# Side-chain changes in a minibinder against the peptide chaperone PqqD

The site on PqqD, the pyrroloquinoline quinone biosynthesis peptide chaperone from Burkholderiaceae, posed a problem of mixed chemistry. Aromatic and aliphatic side chains lay among charged and polar groups, so a binder had to cover nonpolar surface without leaving buried polar atoms unpaired.

Target sequence: MTPPLLDSIPSDLPRSRPLLRSTFHVQWDGTQGAFLLRSPTETIKLNPSAGEILSRCDGTRELDEIIDELEDLFSTSAVAADVYRFIDHARQRGWLD

Starting 63-residue minibinder: DEELFEKVKGNITDEQIEKIISDESPKNWYEYYRKLGYSDKEAAAEAYLAVIESFKKAIFIIQ

Folding the sequences together gives this model.
């Protein structure tokens, strides 16, 4: 029923602008050395890359831009497929709009 | 991987450490490992590898 928007076209994943749902936020916990995904009902300790990806899902960056940032910040390459796979799973879990 | 860690640690330069502490994300990891007692090169290597090696496991979102 909802008309297509740029963010609602799943077949164009690299150009999507993933947005963490407003009930969640990502927080760095320096005591545990991990990112936490927090909501009113739960706190989830994130895998390091999941935390780095989700903390950038603010609706203002295309997924390819997020990938480029991460590759630059961590001096790595060829992580695009892993990031796409993660975003697909995060949407399935209901974490992203 | 211990072999990958030693290789990465051996190639860390002072310039890379300065870059790490100037960027918020790598800095988070670096500072954590420094508090655990790692040297500057060990903490830098761990900061990169903690994230790099976890990309294949990103769908397992809990450590």
């Amino acid at each position: 029923m909802t008309p297509p928007l740029l963010d609602s076209i799943p077949s164009d994943l690299p150009r999507s602008r993933p947005l963490l749902r407003s009930t969640f936020h990502v927080q760095w916990d320096g005591t545990q050395g991990a990112f936490l995904l927090r909501s009113p009902t739960e706190t989830i300790k994130l895998n390091p890359s999941a935390g780095e990806i989700l903390s950038r899902c603010d609706g203002t960056r295309e997924l390819d831009e997020i990938i480029d940032e991460l590759e630059d910040l961590f001096s790595t390459s060829a992580v695009a497929a892993d990031v796409y796979r993660f975003i697909d799973h995060a949407r399935q879990r209901g974490w992203l709009d | 991987d211990e072999e990958l860690f030693e290789k990465v640690k051996g190639n860390i330069t002072d310039e890379q450490i300065e870059k790490i502490i100037s960027d918020e994300s790598p800095k988070n990891w670096y500072e954590y490992y420094r508090k655990l007692g790692y040297s500057d090169k060990e903490a830098a290597a761990e900061a990169y590898l903690a994230v790099i090696e976890s990309f294949k496991k990103a769908i397992f979102i809990i450590q």

All structures and outcomes described here were computed rather than measured, and real binding may differ. Each design was compared with the parent sequence, meaning the best one found up to that point.

## 1. F55N

With F55N, the binder was predicted to hold the target far less tightly. Phe55, in the binder's fourth helix, had rested against target Ser49, Ile53, Leu70, Val79, Asp82 and Val83. The variant could not be placed reliably, probably because a small polar amide was a poor substitute for a ring in this largely hydrophobic pocket.

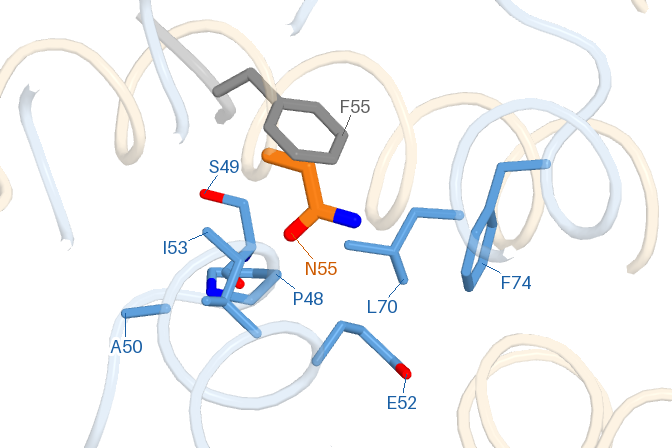
F55N overlaid on the parent pose near target Ser49, Ile53 and Leu70, with the old side chain gray, the new one orange and target residues blue. Only one of the repeated predictions is pictured each time, with dashes for its possible hydrogen bonds; the text follows the consensus of the predictions, so the two can differ.

## 2. W29M and K56R

What W29M and K56R did to predicted binding was weaken it. Trp29, in the binder's third helix, had contacted target Trp28, Phe35, Pro48 and Phe74 and hydrogen-bonded to Glu52. Methionine, lacking the broad ring and its NH donor, kept only Trp28 and Pro48. Binder Lys56 had merely grazed target Asp82, and arginine found no lasting partner. Losing the indole was the likelier cause, although neither change was tested alone.

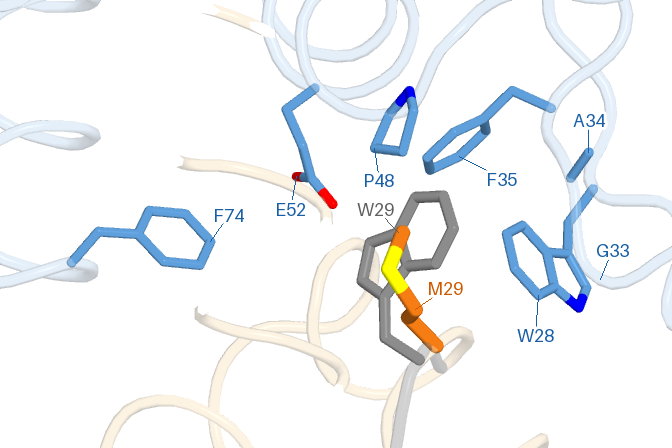
W29M beside target Trp28, Phe35, Pro48, Glu52 and Phe74.

## 3. P26A

P26A gave what was likely a better binder than the parent sequence, according to the prediction. Pro26, in the third helix, had leaned on target Leu73 and Phe74, which alanine touched only lightly. Elsewhere, binder Gln16 gained a hydrogen bond to target Ser75, and binder Asp23 formed a salt bridge with Arg56 while also approaching the like-charged Glu52. Removing the rigid ring may have let these polar groups settle against the target. P26A was carried forward.

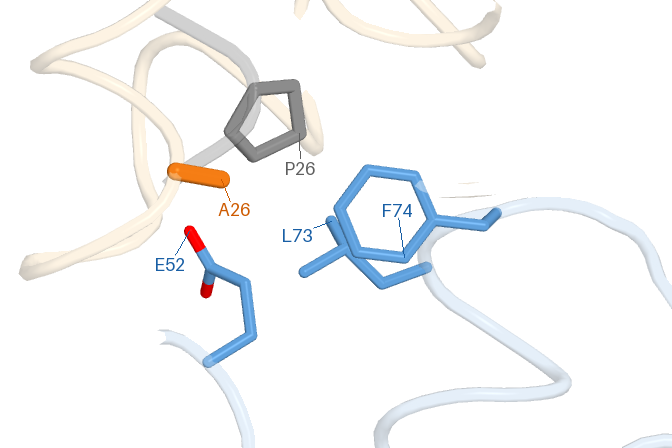
P26A near target Glu52, Leu73 and Phe74.

## 4. I62Y

Incorporating I62Y left predicted affinity about the same. Ile62, in the binder's C-terminal loop, had lain along target Lys45, Leu46 and Asn47, with a main-chain hydrogen bond to Lys45. Tyrosine instead met Ile44, Arg93 and Trp95 and hydrogen-bonded to Arg93, while binder residues 59 and 60 lost their backbone bonds to Asn47. Gains and losses apparently cancelled, and Ile62 was retained.

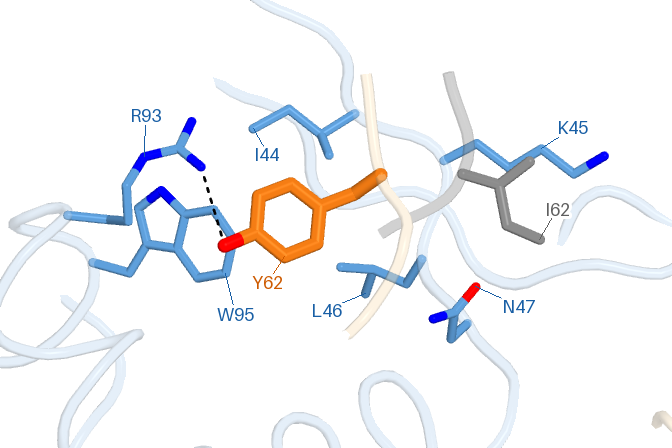
I62Y among target Ile44, Lys45, Asn47, Arg93 and Trp95.

## 5. N28V

When N28V was introduced, the modelled complex was far weaker. Asn28, in the binder's third helix, had rested against target Trp28, and no dependable arrangement emerged for the variant. A β-branched valine may have fitted this helical position poorly, but the original contact did not explain so large a loss.

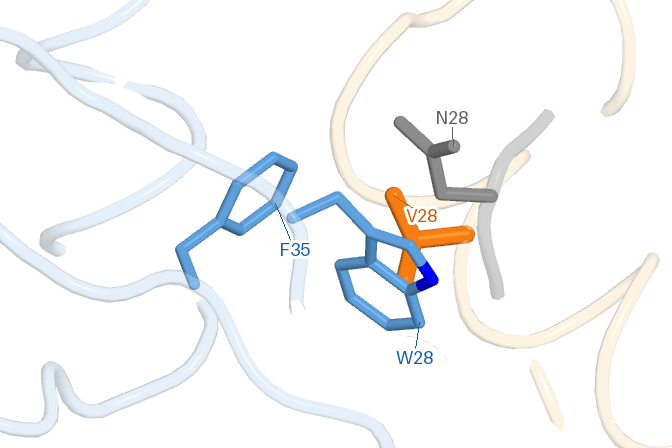
N28V overlaid on the parent pose beside target Trp28 and Phe35.

## 6. A50D

With A50D, the binder was expected to bind about as tightly as before. Alanine and aspartate at this fourth-helix position both touched target Pro48, and binder Ser54 traded a packing contact with target Ser49 for one with Asn47. The carboxylate found no polar partner on the target and presumably stayed solvated. The change was not kept.

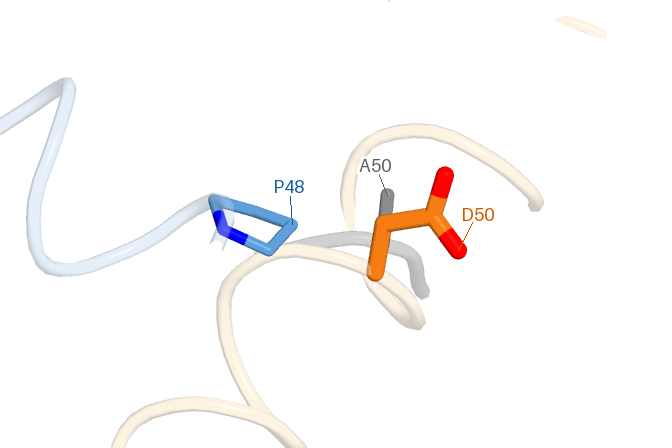
A50D next to target Pro48.

## 7. K19Y

The computed effect of K19Y was to weaken binding. Lys19, in the binder's second helix, had formed a salt bridge with target Asp72. Tyrosine lay against Asp72 and Leu73 but offered no countercharge, suggesting that charge pairing was worth more here than added surface. Backbone bonds from binder residues 59 and 60 to target Asn47 also disappeared, though Lys57 gained one.

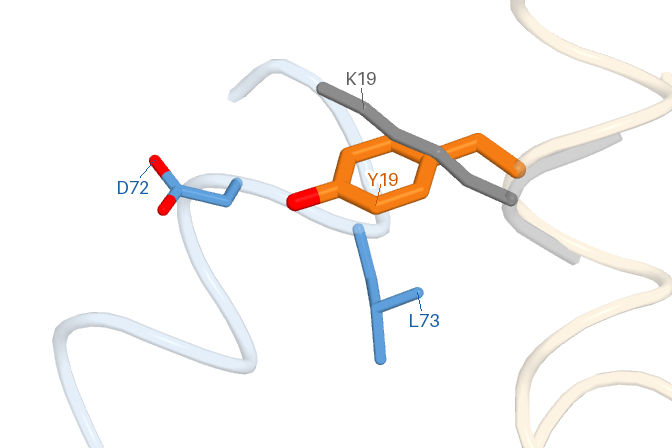
K19Y beside target Asp72 and Leu73.

## 8. I59P and F60K

I59P and F60K together made a binder predicted to surpass the parent sequence. In the C-terminal loop, Ile59 had supplied a backbone hydrogen bond to target Asn47, whereas proline nestled against Ser49, Ala50, Ile53, Asp82 and Phe86. Lys60 gave up the phenylalanine's contact with Phe86 but extended its backbone bonding to Asn47, which also gained bonds from binder Ser54 and Ala58. Proline may have both filled a nonpolar recess and stiffened the loop, although the two contributions were not separated. Both changes were carried forward.

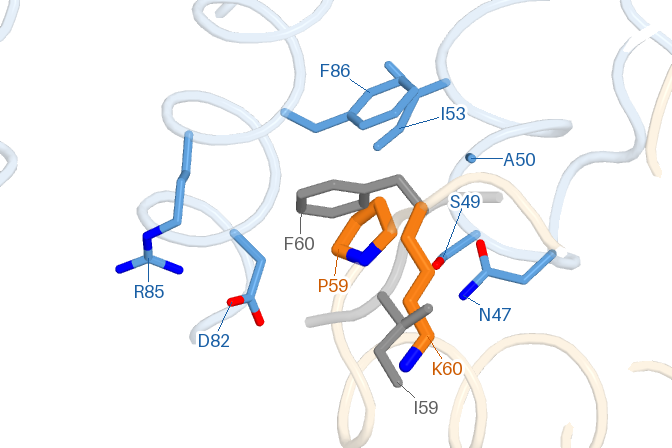
I59P and F60K with target Asn47, Ser49, Ile53, Asp82 and Phe86.

## 9. Y48E and A50R

Incorporating Y48E and A50R sharply reduced predicted affinity. In the binder's fourth helix, Tyr48 had contacted target Phe74 and hydrogen-bonded to the backbone of Leu73, while Ala50 only brushed Pro48. The variant had no trustworthy placement. A carboxylate beside nonpolar Phe74 was a plausible penalty, but the bulky arginine could also have contributed.

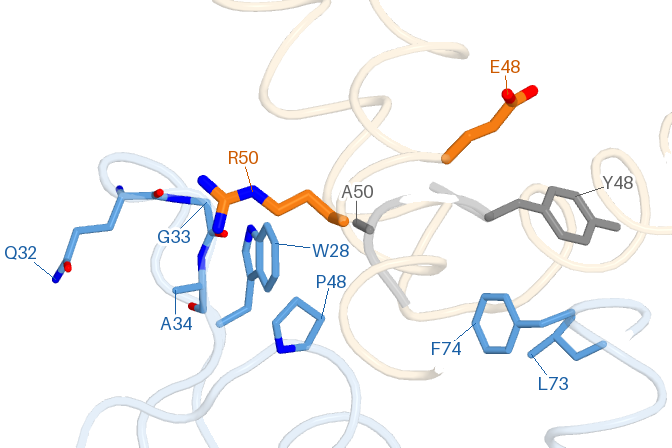
Y48E and A50R overlaid on the parent pose near target Pro48, Leu73 and Phe74.

## 10. S54G

When S54G was introduced, the predicted complex was much weaker. Ser54, in the binder's fourth helix, had fitted against target Pro48 and hydrogen-bonded to Asn47 and to both the side chain and backbone of Ser49. Glycine held no persistent contact, the binder shifted, and its Phe55 lost target Ile53 and Val83. The serine probably helped seat the neighbouring ring, and glycine may also have loosened the helix.

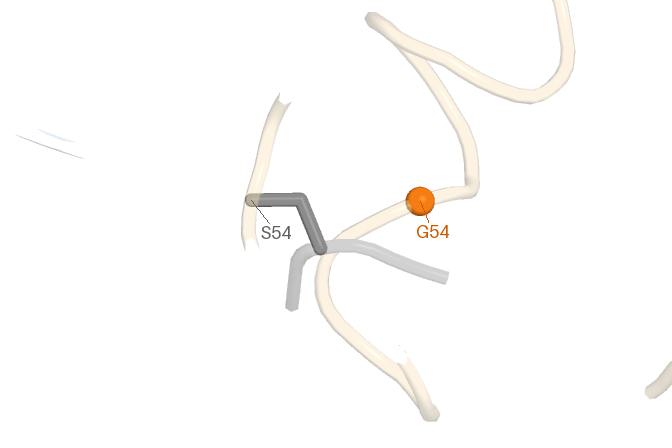
S54G, with the parent binder overlaid on the new pose and no target residue near enough to draw.

## 11. K19R

With K19R, the modelled binder appeared to hold the target about as tightly. Arginine preserved the salt bridge to target Asp72 and added a hydrogen bond to that residue's backbone, without evident benefit. Taken with K19Y, this suggested that the positive charge mattered more than the group carrying it. Lys19 stayed in the parent sequence.

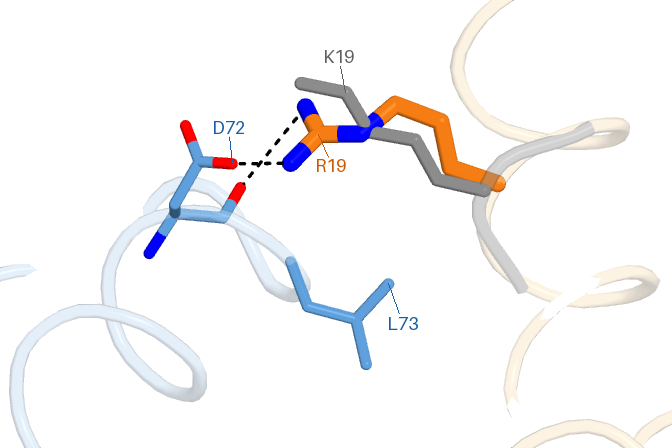
K19R beside target Asp72 and Leu73.

## 12. N28V and A50Y

What N28V and A50Y did to computed binding was weaken it greatly. Binder Asn28 had contacted target Trp28, and binder Ala50 had skimmed Pro48, but the variant could not be positioned with confidence. N28V alone had been similarly damaging in an earlier parent sequence, so it could account for the result. The effect of the tyrosine remained unknown.

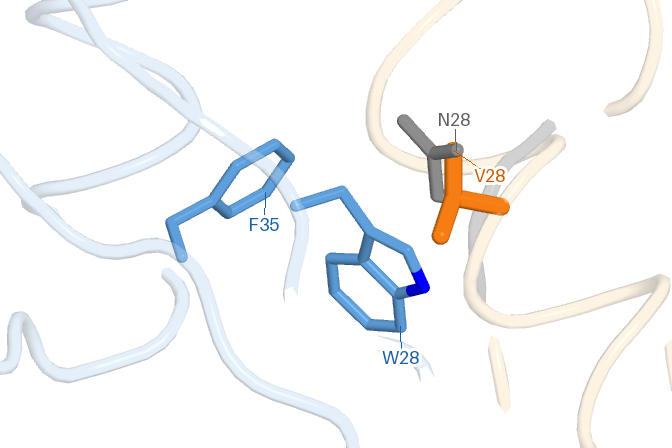
N28V superimposed on the parent pose near target Trp28 and Phe35.

## 13. Y32N

Y32N yielded a binder predicted to be poorer than the parent sequence. Tyr32, in the third helix, had spread across target Trp28, Gly30, Gln32 and Gly33. Asparagine reached only Trp28, and binder Trp29 lost its contact with Gly33. Glycines leave the backbone exposed, and a flat ring probably covered that surface better than a short amide.

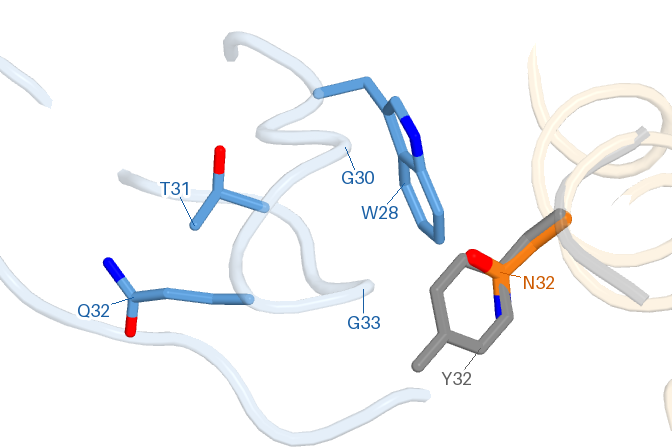
Y32N with target Trp28, Gly30, Gln32 and Gly33.

## 14. K60H

Incorporating K60H lowered the expected affinity. Histidine kept a hydrogen bond from its backbone to target Asn47 but lost the main-chain pairing that binder Lys60 had made with the same residue. Neither side chain gripped the target, so the effect was perhaps an indirect one on the shape of the loop.

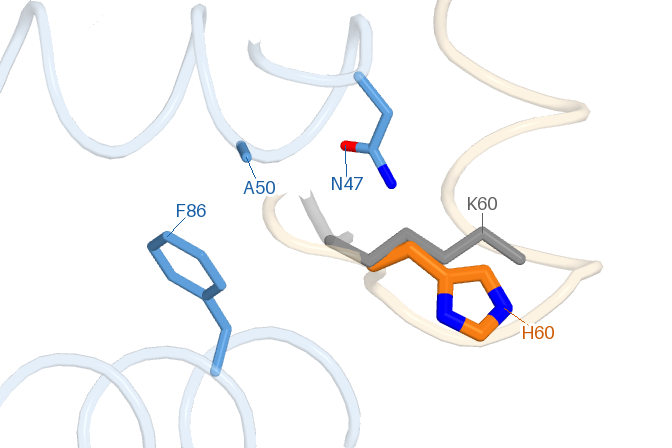
K60H near target Asn47, Ala50 and Phe86.

## 15. F55N

When F55N was introduced into the updated parent sequence, the computed complex was again far weaker. Binder Phe55 had occupied the pocket lined by target Ser49, Ile53, Val79, Asp82 and Val83, and the variant found no convincing binding mode. The changes adopted since the first design evidently could not compensate for the missing ring.

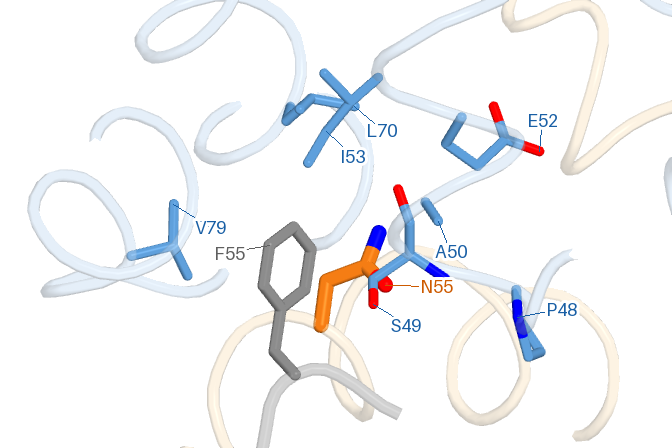
F55N overlaid on the parent pose near target Ser49, Ile53 and Val79.

## 16. Y32E

With Y32E, the binder was predicted to bind less tightly. Like asparagine, glutamate retained target Trp28 but lost Gly30, Gln32 and Gly33, and binder Trp29 again parted from Gly33. Similar results from a neutral and a charged replacement pointed to loss of the ring as the shared cause.

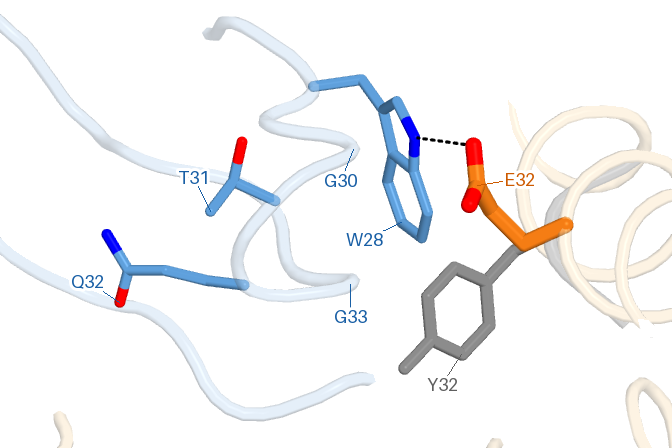
Y32E with target Trp28, Gly30, Gln32 and Gly33.

## 17. I62S

The predicted effect of I62S was to weaken binding. Serine lost the isoleucine's contacts with target Lys45, Leu46 and Asn47, including the main-chain bond to Lys45, and binder Ala58 lost its bond to Asn47. Because tyrosine had been tolerated earlier, the loop seemed to need a sizeable side chain here to hold it against the target.

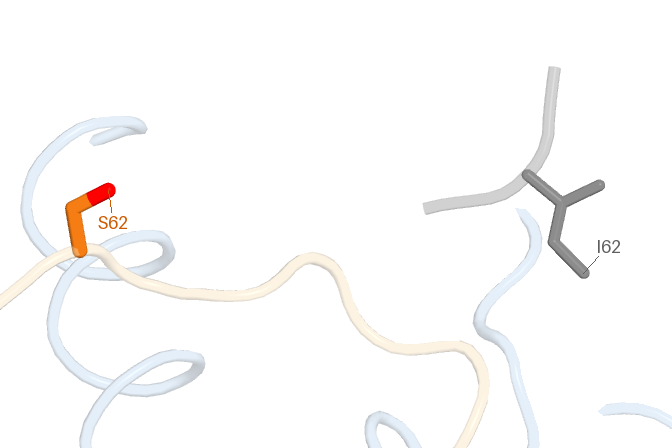
I62S, with the parent binder overlaid on the new pose and no target residue within drawing range.

## 18. Y48T and K60P

Y48T and K60P produced a binder predicted to be roughly on par with the parent sequence. Binder Thr48 still touched target Phe74 but lost the hydrogen bond to Leu73, whose backbone bonded to binder Gln16 instead. Pro60, having no amide hydrogen, lost the main-chain pairing with target Asn47, yet kept another backbone bond to it and gained contact with Phe86. These exchanges may have balanced out, and neither change was adopted.

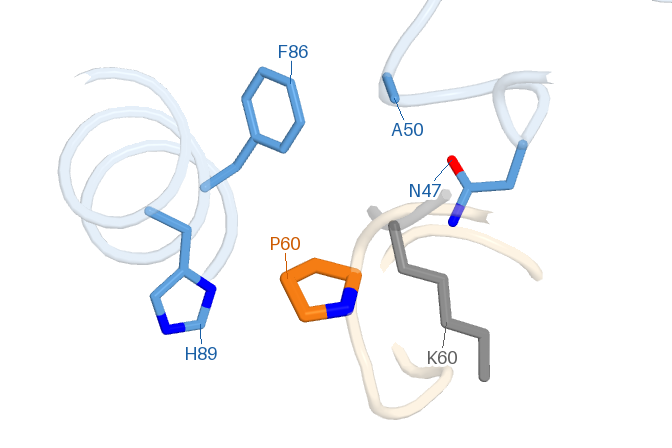
K60P near target Asn47, Ala50, Phe86 and His89.

## Final sequence and interface preferences

The best design overall was design 8, which carried P26A, I59P and F60K. It was predicted to bind far better than the starting sequence, with a confidently modelled interface.

Final sequence: DEELFEKVKGNITDEQIEKIISDESAKNWYEYYRKLGYSDKEAAAEAYLAVIESFKKAPKIIQ

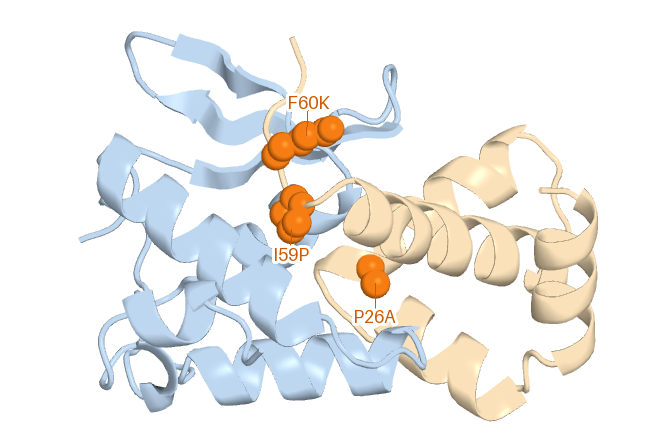
The final complex, with the target pale blue, the binder pale orange and the side chains changed from the start as orange spheres.

The predictions favored a binder anchored by Phe55 in the target's Ile53, Val79 and Val83 pocket, with Ser54 hydrogen-bonding to target Asn47 and Ser49. On the binder's third helix, they favored alanine over proline at 26, asparagine over valine at 28, and aromatic rings at 32 and probably 29, covering the surface around target Trp28. A positive charge at binder position 19 suited target Asp72. The binder's C-terminal loop fared well with Pro59 and Lys60 together, backbone bonds to target Asn47, and a large, mostly nonpolar residue at 62.

The predictions disfavored small polar replacements at binder positions 32, 55 and 62, glutamate at 32, glycine at 54, tyrosine at 19 and histidine at 60. Glu48 with Arg50 also fared badly, whereas Asp50 alone and Thr48 with Pro60 were tolerated.